Engineer: The target is a BolA/IbaG family iron-sulfur metabolism protein from Gammaproteobacteria: MHPNEVKKLLSAQIQCEHIEVFGEDQRHYEAILVSDEFSGKMKIKRHRMIYQALGDHMIADIHALSIKAYTPEEFQKLKQQD
The starting binder is a nanobody: QVQLVESGGGMVQPGGSLRLSCAASGFTLDDYLMSWVRRAPGKGPEWVSYIIDEEGFTLYADSVKGRFTISRDNAKNTLYLQMNSLKPEDTALYYCARKDIFSGPLEYWGQGTQVTVSS

Backbone model:
């Protein structure tokens, strides 16, 4: 599956202020999501939201997905520490 | 220490059933994303099922939907895979895996348990 299709699936279910999906080999994917919808949620819950948004594609088409899920506040702090 | 120990494999005829177990130690199952993965002879890994968080959101590969059920017993810290209506193509080494969501891309795997479906 093309990384842009993965991005479309995620964007349809999670309103993101920023989203990037990488996967040159279309087998090992990395996704960075920045969304207020992650506020107050532990990492396992953020991962659950992403897996649920991808549904059957997660197991059938994607397989290996590295997730970095931030609130906008968390993402800003990360950028300032660089 | 994180350990995953699979058991319950064996030889069965087509149409038979098996229940696989994965005893986990060093962590609490429902705090993590857990999966069953299988590797058929000469093939790469195939993710069969996931179970995620304390609410137990599940996903299944199309090839096993309606036949396999992932579950867990948190009191025993044990993950299960109930496999019904087994087919020769289900023959594989089955692994229990934990995805690391806190500190990196690492996964923890057990040693696997062999399932052989043959007439």
């Amino acid at each position: 599956m093309h990384p842009n299709e993965v991005k479309k699936l995620l964007s349809a279910q999670i309103q993101c202020e920023h989203i990037e999906v990488f996967g040159e080999d279309q087998r090992h994917y990395e996704a960075i999501l920045v969304s207020d919808e992650f506020s107050g949620k532990m990492k396992i819950k953020r991962h659950r939201m992403i897996y649920q948004a991808l549904g059957d594609h997660m197991i059938a088409d994607i397989h290996a997905l590295s997730i970095k899920a931030y609130t906008p506040e968390e993402f800003q702090k990360l950028k300032q520490q660089d | 220490q994180v350990q995953l120990v699979e058991s319950g494999g064996g030889m069965v005829q087509p149409g038979g059933s098996l229940r696989l177990s994965c005893a986990a130690s060093g962590f609490t199952l429902d705090d993590y994303l857990m999966s069953w993965v299988r590797r058929a002879p000469g093939k790469g890994p195939e993710w069969v099922s996931y179970i995620i968080d304390e609410e137990g959101f599940t996903l299944y590969a199309d090839s096993v939907k309606g036949r396999f059920t992932i579950s867990r017993d948190n009191a025993k810290n044990t993950l299960y895979l109930q496999m019904n209506s087994l087919k020769p193509e289900d023959t594989a080494l089955y692994y229990c895996a934990r995805k690391d969501i806190f500190s990196g891309p690492l996964e923890y795997w057990g040693q696997g348990t062999q399932v052989t479906v043959s007439s």
Where do they meet?

Analyst: All structures and outcomes here are computed predictions, untested by experiment. Numbering runs sequentially along each chain, without an antibody scheme. The site is mostly helical. The binder's CDR2 acids, Asp53, Glu54 and Glu55, form salt bridges with a basic patch made of target Lys45 and Arg48. Binder Leu33, Tyr50, Ile52 and Leu59 gather around target Tyr51, while CDR3 reaches target Lys43, Ile44 and His47.

Engineer: What happens with aspartate in place of the binder's Glu55 and glutamine in place of its Lys99?

Analyst: That is a predicted loss. Glu55 pairs with target Arg48, and Lys99 in CDR3 hydrogen-bonds to the backbone of target Leu65. Shorter side chains may not reach, but the mutant cannot be placed reliably, so its contacts are unknown.

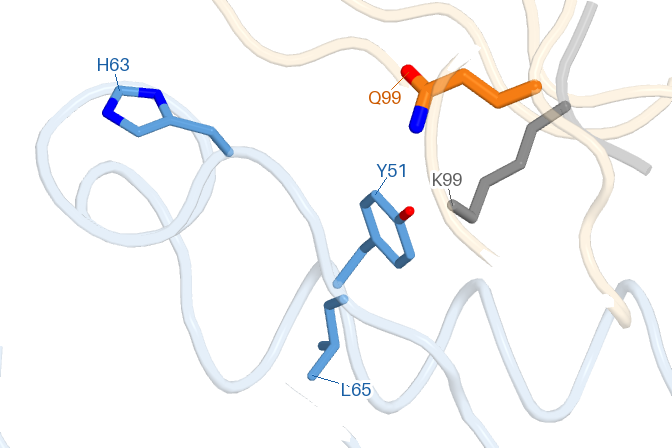
Glutamine (orange) in place of binder Lys99 (gray), with target Tyr51, His63 and Leu65 (blue). These views use one predicted model apiece and draw its polar contacts as dashes; the text follows the consensus of the predictions, so the two can differ.

Engineer: And aspartate in place of Glu55 with methionine in place of Leu33?

Analyst: It also gives a predicted loss against the start. Leu33 in CDR1 originally rests against target Tyr51, and the mutant's position is uncertain. Shortening Glu55 is a shared suspect, though neither mutant isolates it.

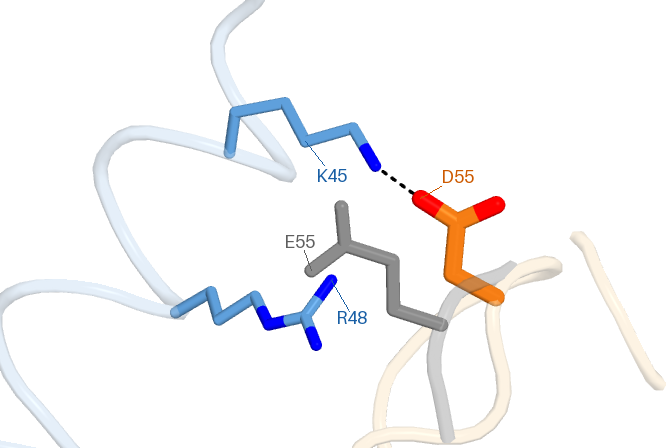
Aspartate in place of binder Glu55, with target Lys45 and Arg48.

Engineer: What about tryptophan in place of Tyr50 and tyrosine in place of Glu55?

Analyst: The prediction is a loss. Tyr50 in CDR2 lies against target Tyr51 and Ile59 and hydrogen-bonds to the backbone of target His63. No dependable arrangement emerges, perhaps because tryptophan lacks that hydroxyl, or because tyrosine at 55 has no charge for target Arg48.

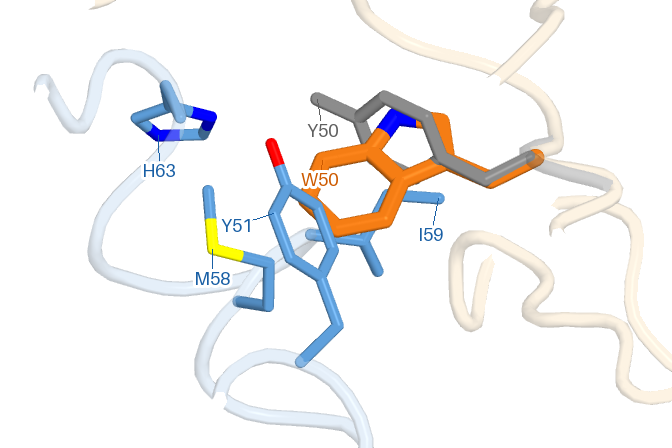
Tryptophan in place of binder Tyr50, overlaid on the earlier pose, with target Tyr51, Met58, Ile59 and His63.

Engineer: How does serine in place of Leu59 fare?

Analyst: This substitution alone brings a predicted loss. Leu59 in CDR2 covers target Tyr51 and Gly55. The new contacts are unresolved, but small, polar serine probably cannot supply the same nonpolar surface.

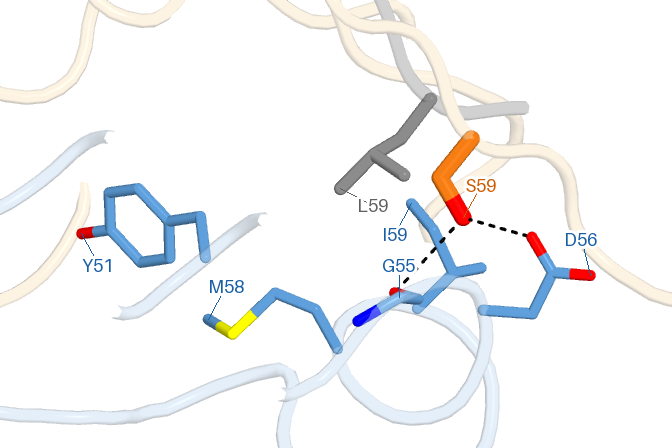
Serine in place of binder Leu59, with target Tyr51, Gly55 and Met58.

Engineer: Take aspartate in place of Glu54 and methionine in place of Phe57.

Analyst: A loss is predicted for this CDR2 pair. Glu54 bridges to target Lys45, and Phe57 lies along target Arg48 and Gln52. Either the acid's reach or the flat ring could matter, but the mutant has no trustworthy placement.

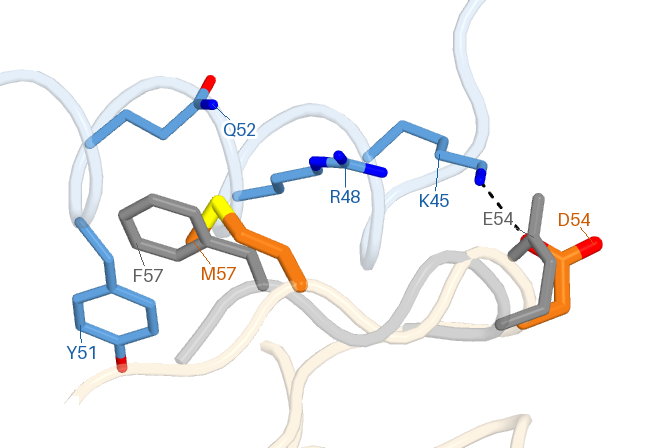
Methionine in place of binder Phe57 and aspartate in place of Glu54, with target Lys45, Arg48, Tyr51 and Gln52.

Engineer: In CDR3, what of methionine in place of Lys99 and aspartate in place of Glu107?

Analyst: They come out as a predicted loss, with the complex poorly defined. Methionine cannot donate lysine's hydrogen bond to the backbone of target Leu65. Glu107 has no consistent target partner, which makes position 99 the likelier cause, though unproven.

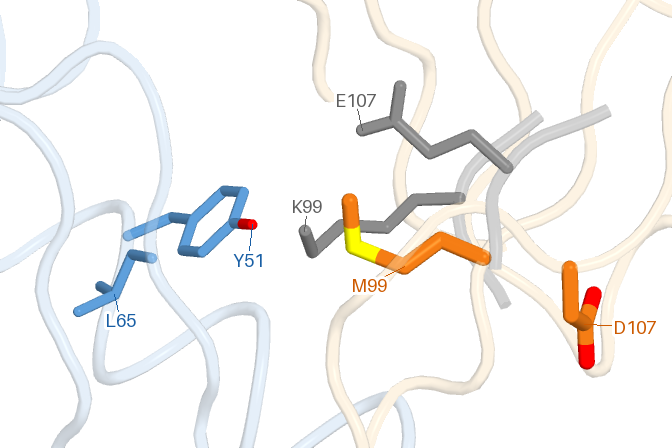
Methionine in place of binder Lys99 and aspartate in place of Glu107, with target Tyr51 and Leu65.

Engineer: Suppose we have methionine in place of both Leu33 and Ile101.

Analyst: The result is a predicted loss. Leu33 meets target Tyr51, and Ile101 in CDR3 meets target Ile44 and His47. Flexible chains may fit less snugly than branched ones at either position, but the new geometry is too uncertain to tell.

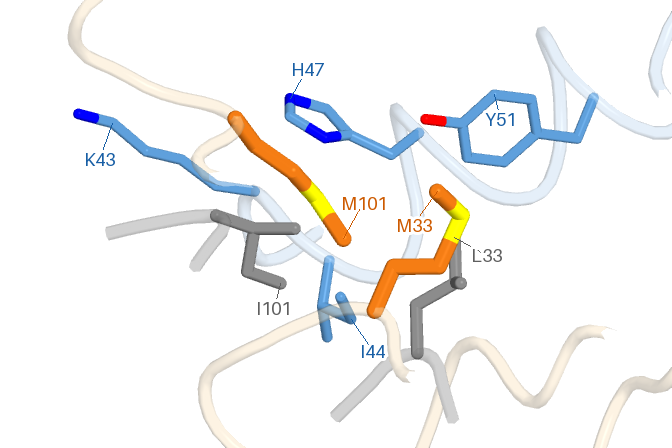
Methionine in place of binder Ile101 and Leu33, with target Lys43, Ile44, His47 and Tyr51.

Engineer: And methionine in place of Leu33 with glutamine in place of Tyr50?

Analyst: Another predicted loss, so the start remains the current lead. Both original residues touch target Tyr51, and glutamine gives up an aromatic ring. Thinner cover there is plausible, although the mutant's contacts cannot be read.

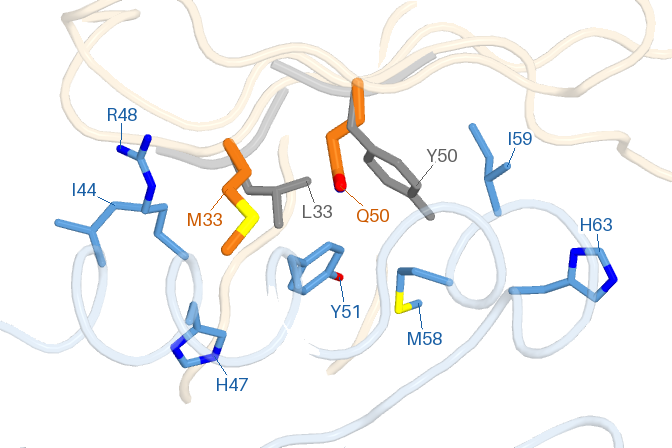
Methionine in place of binder Leu33 and glutamine in place of Tyr50, overlaid on the earlier pose, with target residues including Tyr51, Ile59 and His63.

Engineer: What about aspartate in place of Phe102 and threonine in place of Ser103?

Analyst: This pair yields a predicted gain and is carried forward. Phe102 in CDR3 leans on target Lys43, whereas aspartate forms a salt bridge with it. Position 103 has no lasting contact before or after. Binder Tyr50 also shifts from target Tyr51 to Met58, and binder Ile52 picks up target His47. Charge pairing is the likely explanation, though aspartate is not tested alone.

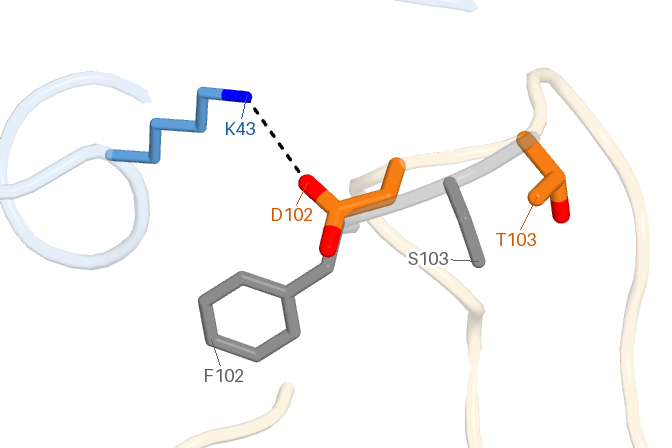
Aspartate in place of binder Phe102 and threonine in place of Ser103, with target Lys43.

Engineer: How do asparagine in place of Glu54 and threonine in place of Phe57 compare with that lead?

Analyst: They cause a large predicted loss. Asparagine removes the charge facing target Lys45, and threonine offers little surface for target Arg48 and Gln52. Either could be responsible, and the mutant finds no reliable position.

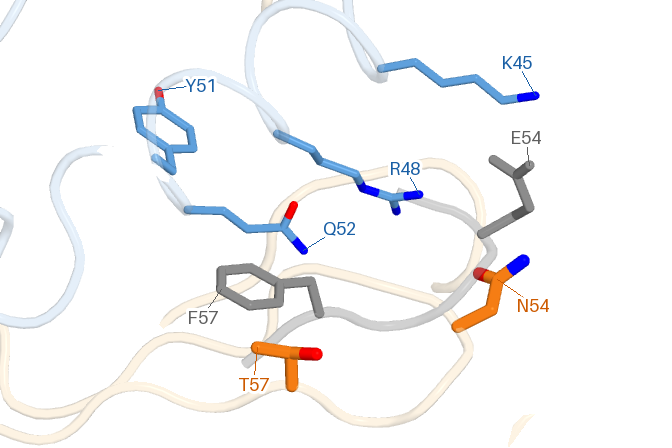
Threonine in place of binder Phe57 and asparagine in place of Glu54, with target Lys45, Arg48, Tyr51 and Gln52.

Engineer: Consider tyrosine in place of Phe57 and serine in place of Pro105.

Analyst: Here the prediction is a loss. Tyrosine keeps the ring's contacts with target Arg48 and Gln52, while serine in CDR3 loses proline's faint touch on target Ser66. Binder Lys99 moves its hydrogen bond from the target's Leu65 backbone to Tyr51, which binder Tyr50 and Leu59 now also meet, and binder Ile52 leaves target His47. These mixed changes do not clearly explain the result.

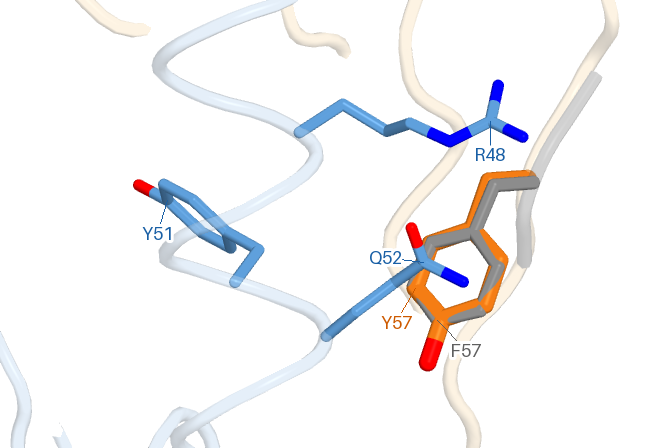
Tyrosine in place of binder Phe57, with target Arg48, Tyr51 and Gln52.

Engineer: What comes of isoleucine in place of Leu33 and methionine in place of Ile101?

Analyst: A predicted gain makes this the current lead. Ile33 reaches target His47 as well as Tyr51, and Met101 keeps the contacts with target Lys43, Ile44 and His47. Binder Tyr50 returns from target Met58 to Tyr51, while binder Ile52 loses target His47. Met101 earlier accompanied a loss alongside Met33, suggesting that isoleucine suits position 33 better, but the backgrounds also differ at 102 and 103.

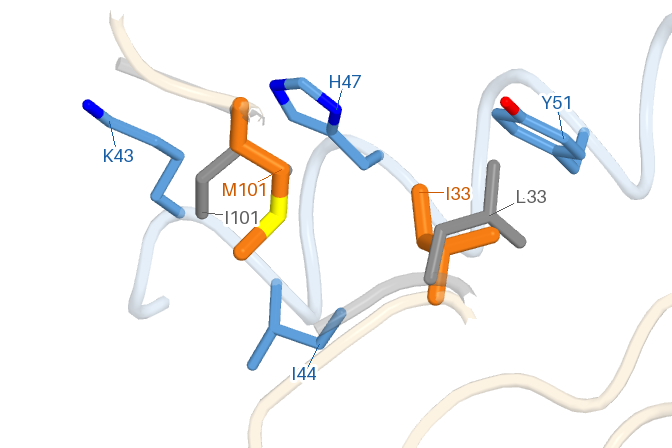
Methionine in place of binder Ile101 and isoleucine in place of Leu33, with target Lys43, Ile44, His47 and Tyr51.

Engineer: And leucine in place of Pro105?

Analyst: On its own it produces a predicted gain, and it is kept. Proline grazes target Ser66, and leucine only brushes target His28 and Ala64. However, the backbones of binder Met101 and Asp102 gain hydrogen bonds to target His47 and Ser66 respectively. Binder Lys99 bonds to target Tyr51, while Met101 slips off target Lys43. Leucine may let the loop settle differently. Simply removing proline may not suffice, since the mutant with serine here lost ground.

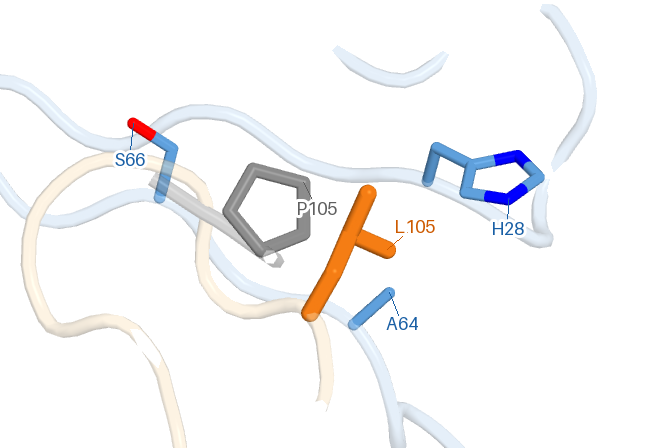
Leucine in place of binder Pro105, with target His28, Ala64 and Ser66.

Engineer: How about glutamine in place of Ile33 and phenylalanine in place of Asp102?

Analyst: The predicted loss is large. Glutamine puts a polar amide where isoleucine meets target His47 and Tyr51, and phenylalanine cannot form aspartate's salt bridge with target Lys43. Both may contribute, but the mutant's placement is unclear.

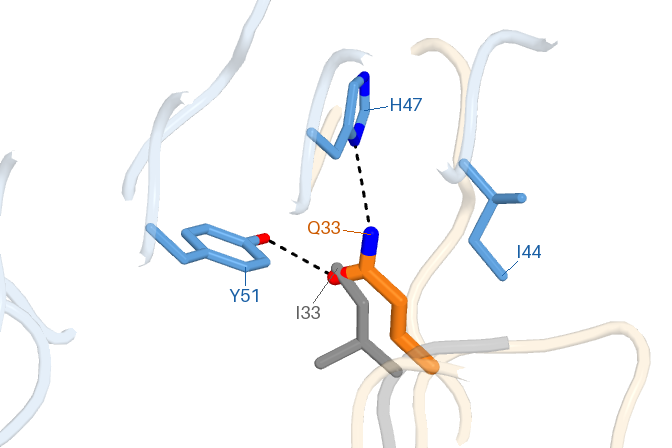
Glutamine in place of binder Ile33, with target Ile44, His47 and Tyr51.

Engineer: What follows from histidine in place of Tyr32 and glutamate in place of Leu106?

Analyst: A gain is predicted, and both join the current lead. Position 32 in CDR1 only skims target Ile44 either way, and neither residue at 106 in CDR3 has a stable target contact. Binder Tyr50 adds target Met58, binder Ile52 leaves target Ile44, and binder Lys99 loses its hydrogen bond to target Tyr51. The contacts do not explain this gain.

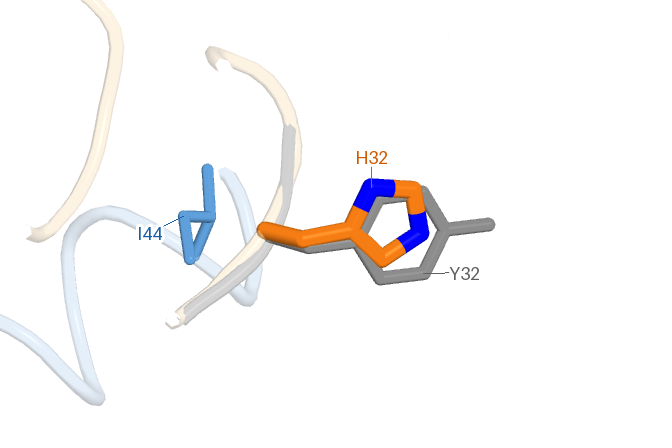
Histidine in place of binder Tyr32, with target Ile44.

Engineer: And serine in place of Thr103?

Analyst: The prediction is essentially unchanged, so threonine stays. Both sit at the fringe of target Leu65 and Ser66, suggesting that threonine's methyl matters little. Binder Tyr50 picks up a hydrogen bond to the backbone of target His63 without evident benefit.

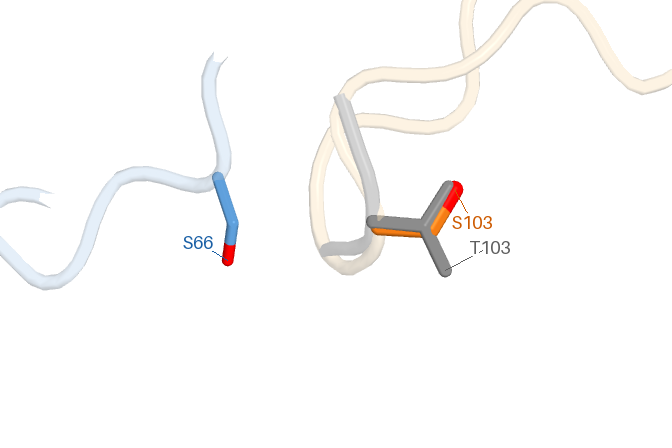
Serine in place of binder Thr103, with target Ser66.

Engineer: Which design is best overall?

Analyst: The one carrying His32, Ile33, Met101, Asp102, Thr103, Leu105 and Glu106. It shows a large predicted gain over the start, with a confidently modelled interface: QVQLVESGGGMVQPGGSLRLSCAASGFTLDDHIMSWVRRAPGKGPEWVSYIIDEEGFTLYADSVKGRFTISRDNAKNTLYLQMNSLKPEDTALYYCARKDMDTGLEEYWGQGTQVTVSS

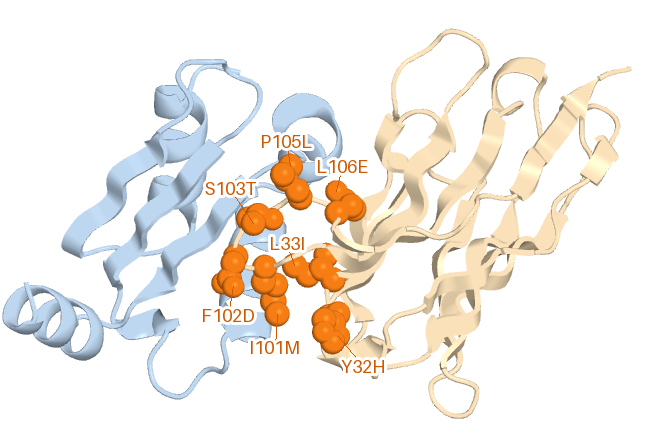
The whole final complex, with the target pale blue, the binder pale orange and the side chains that differ from the start as orange spheres.

Engineer: What does this target want from a binder?

Analyst: The predictions favor acids facing its basic residues: binder Asp53, Glu54 and Glu55 at target Lys45 and Arg48, and binder Asp102 at target Lys43. They also favor nonpolar cover for target Tyr51 from binder Ile33, Tyr50, Ile52 and Leu59, with binder Phe57 along target Arg48 and Gln52. In CDR3, the preferred design has Lys99 bonding to the target backbone, now at His63, a hydrophobic residue at 101 against target Ile44 and His47, and leucine at 105.

They argue against serine at binder position 59. Less certainly, because those substitutions come in pairs, they disfavor shortening or neutralizing the CDR2 glutamates, replacing Tyr50 or Lys99, removing the ring at 57, and putting methionine or glutamine at 33.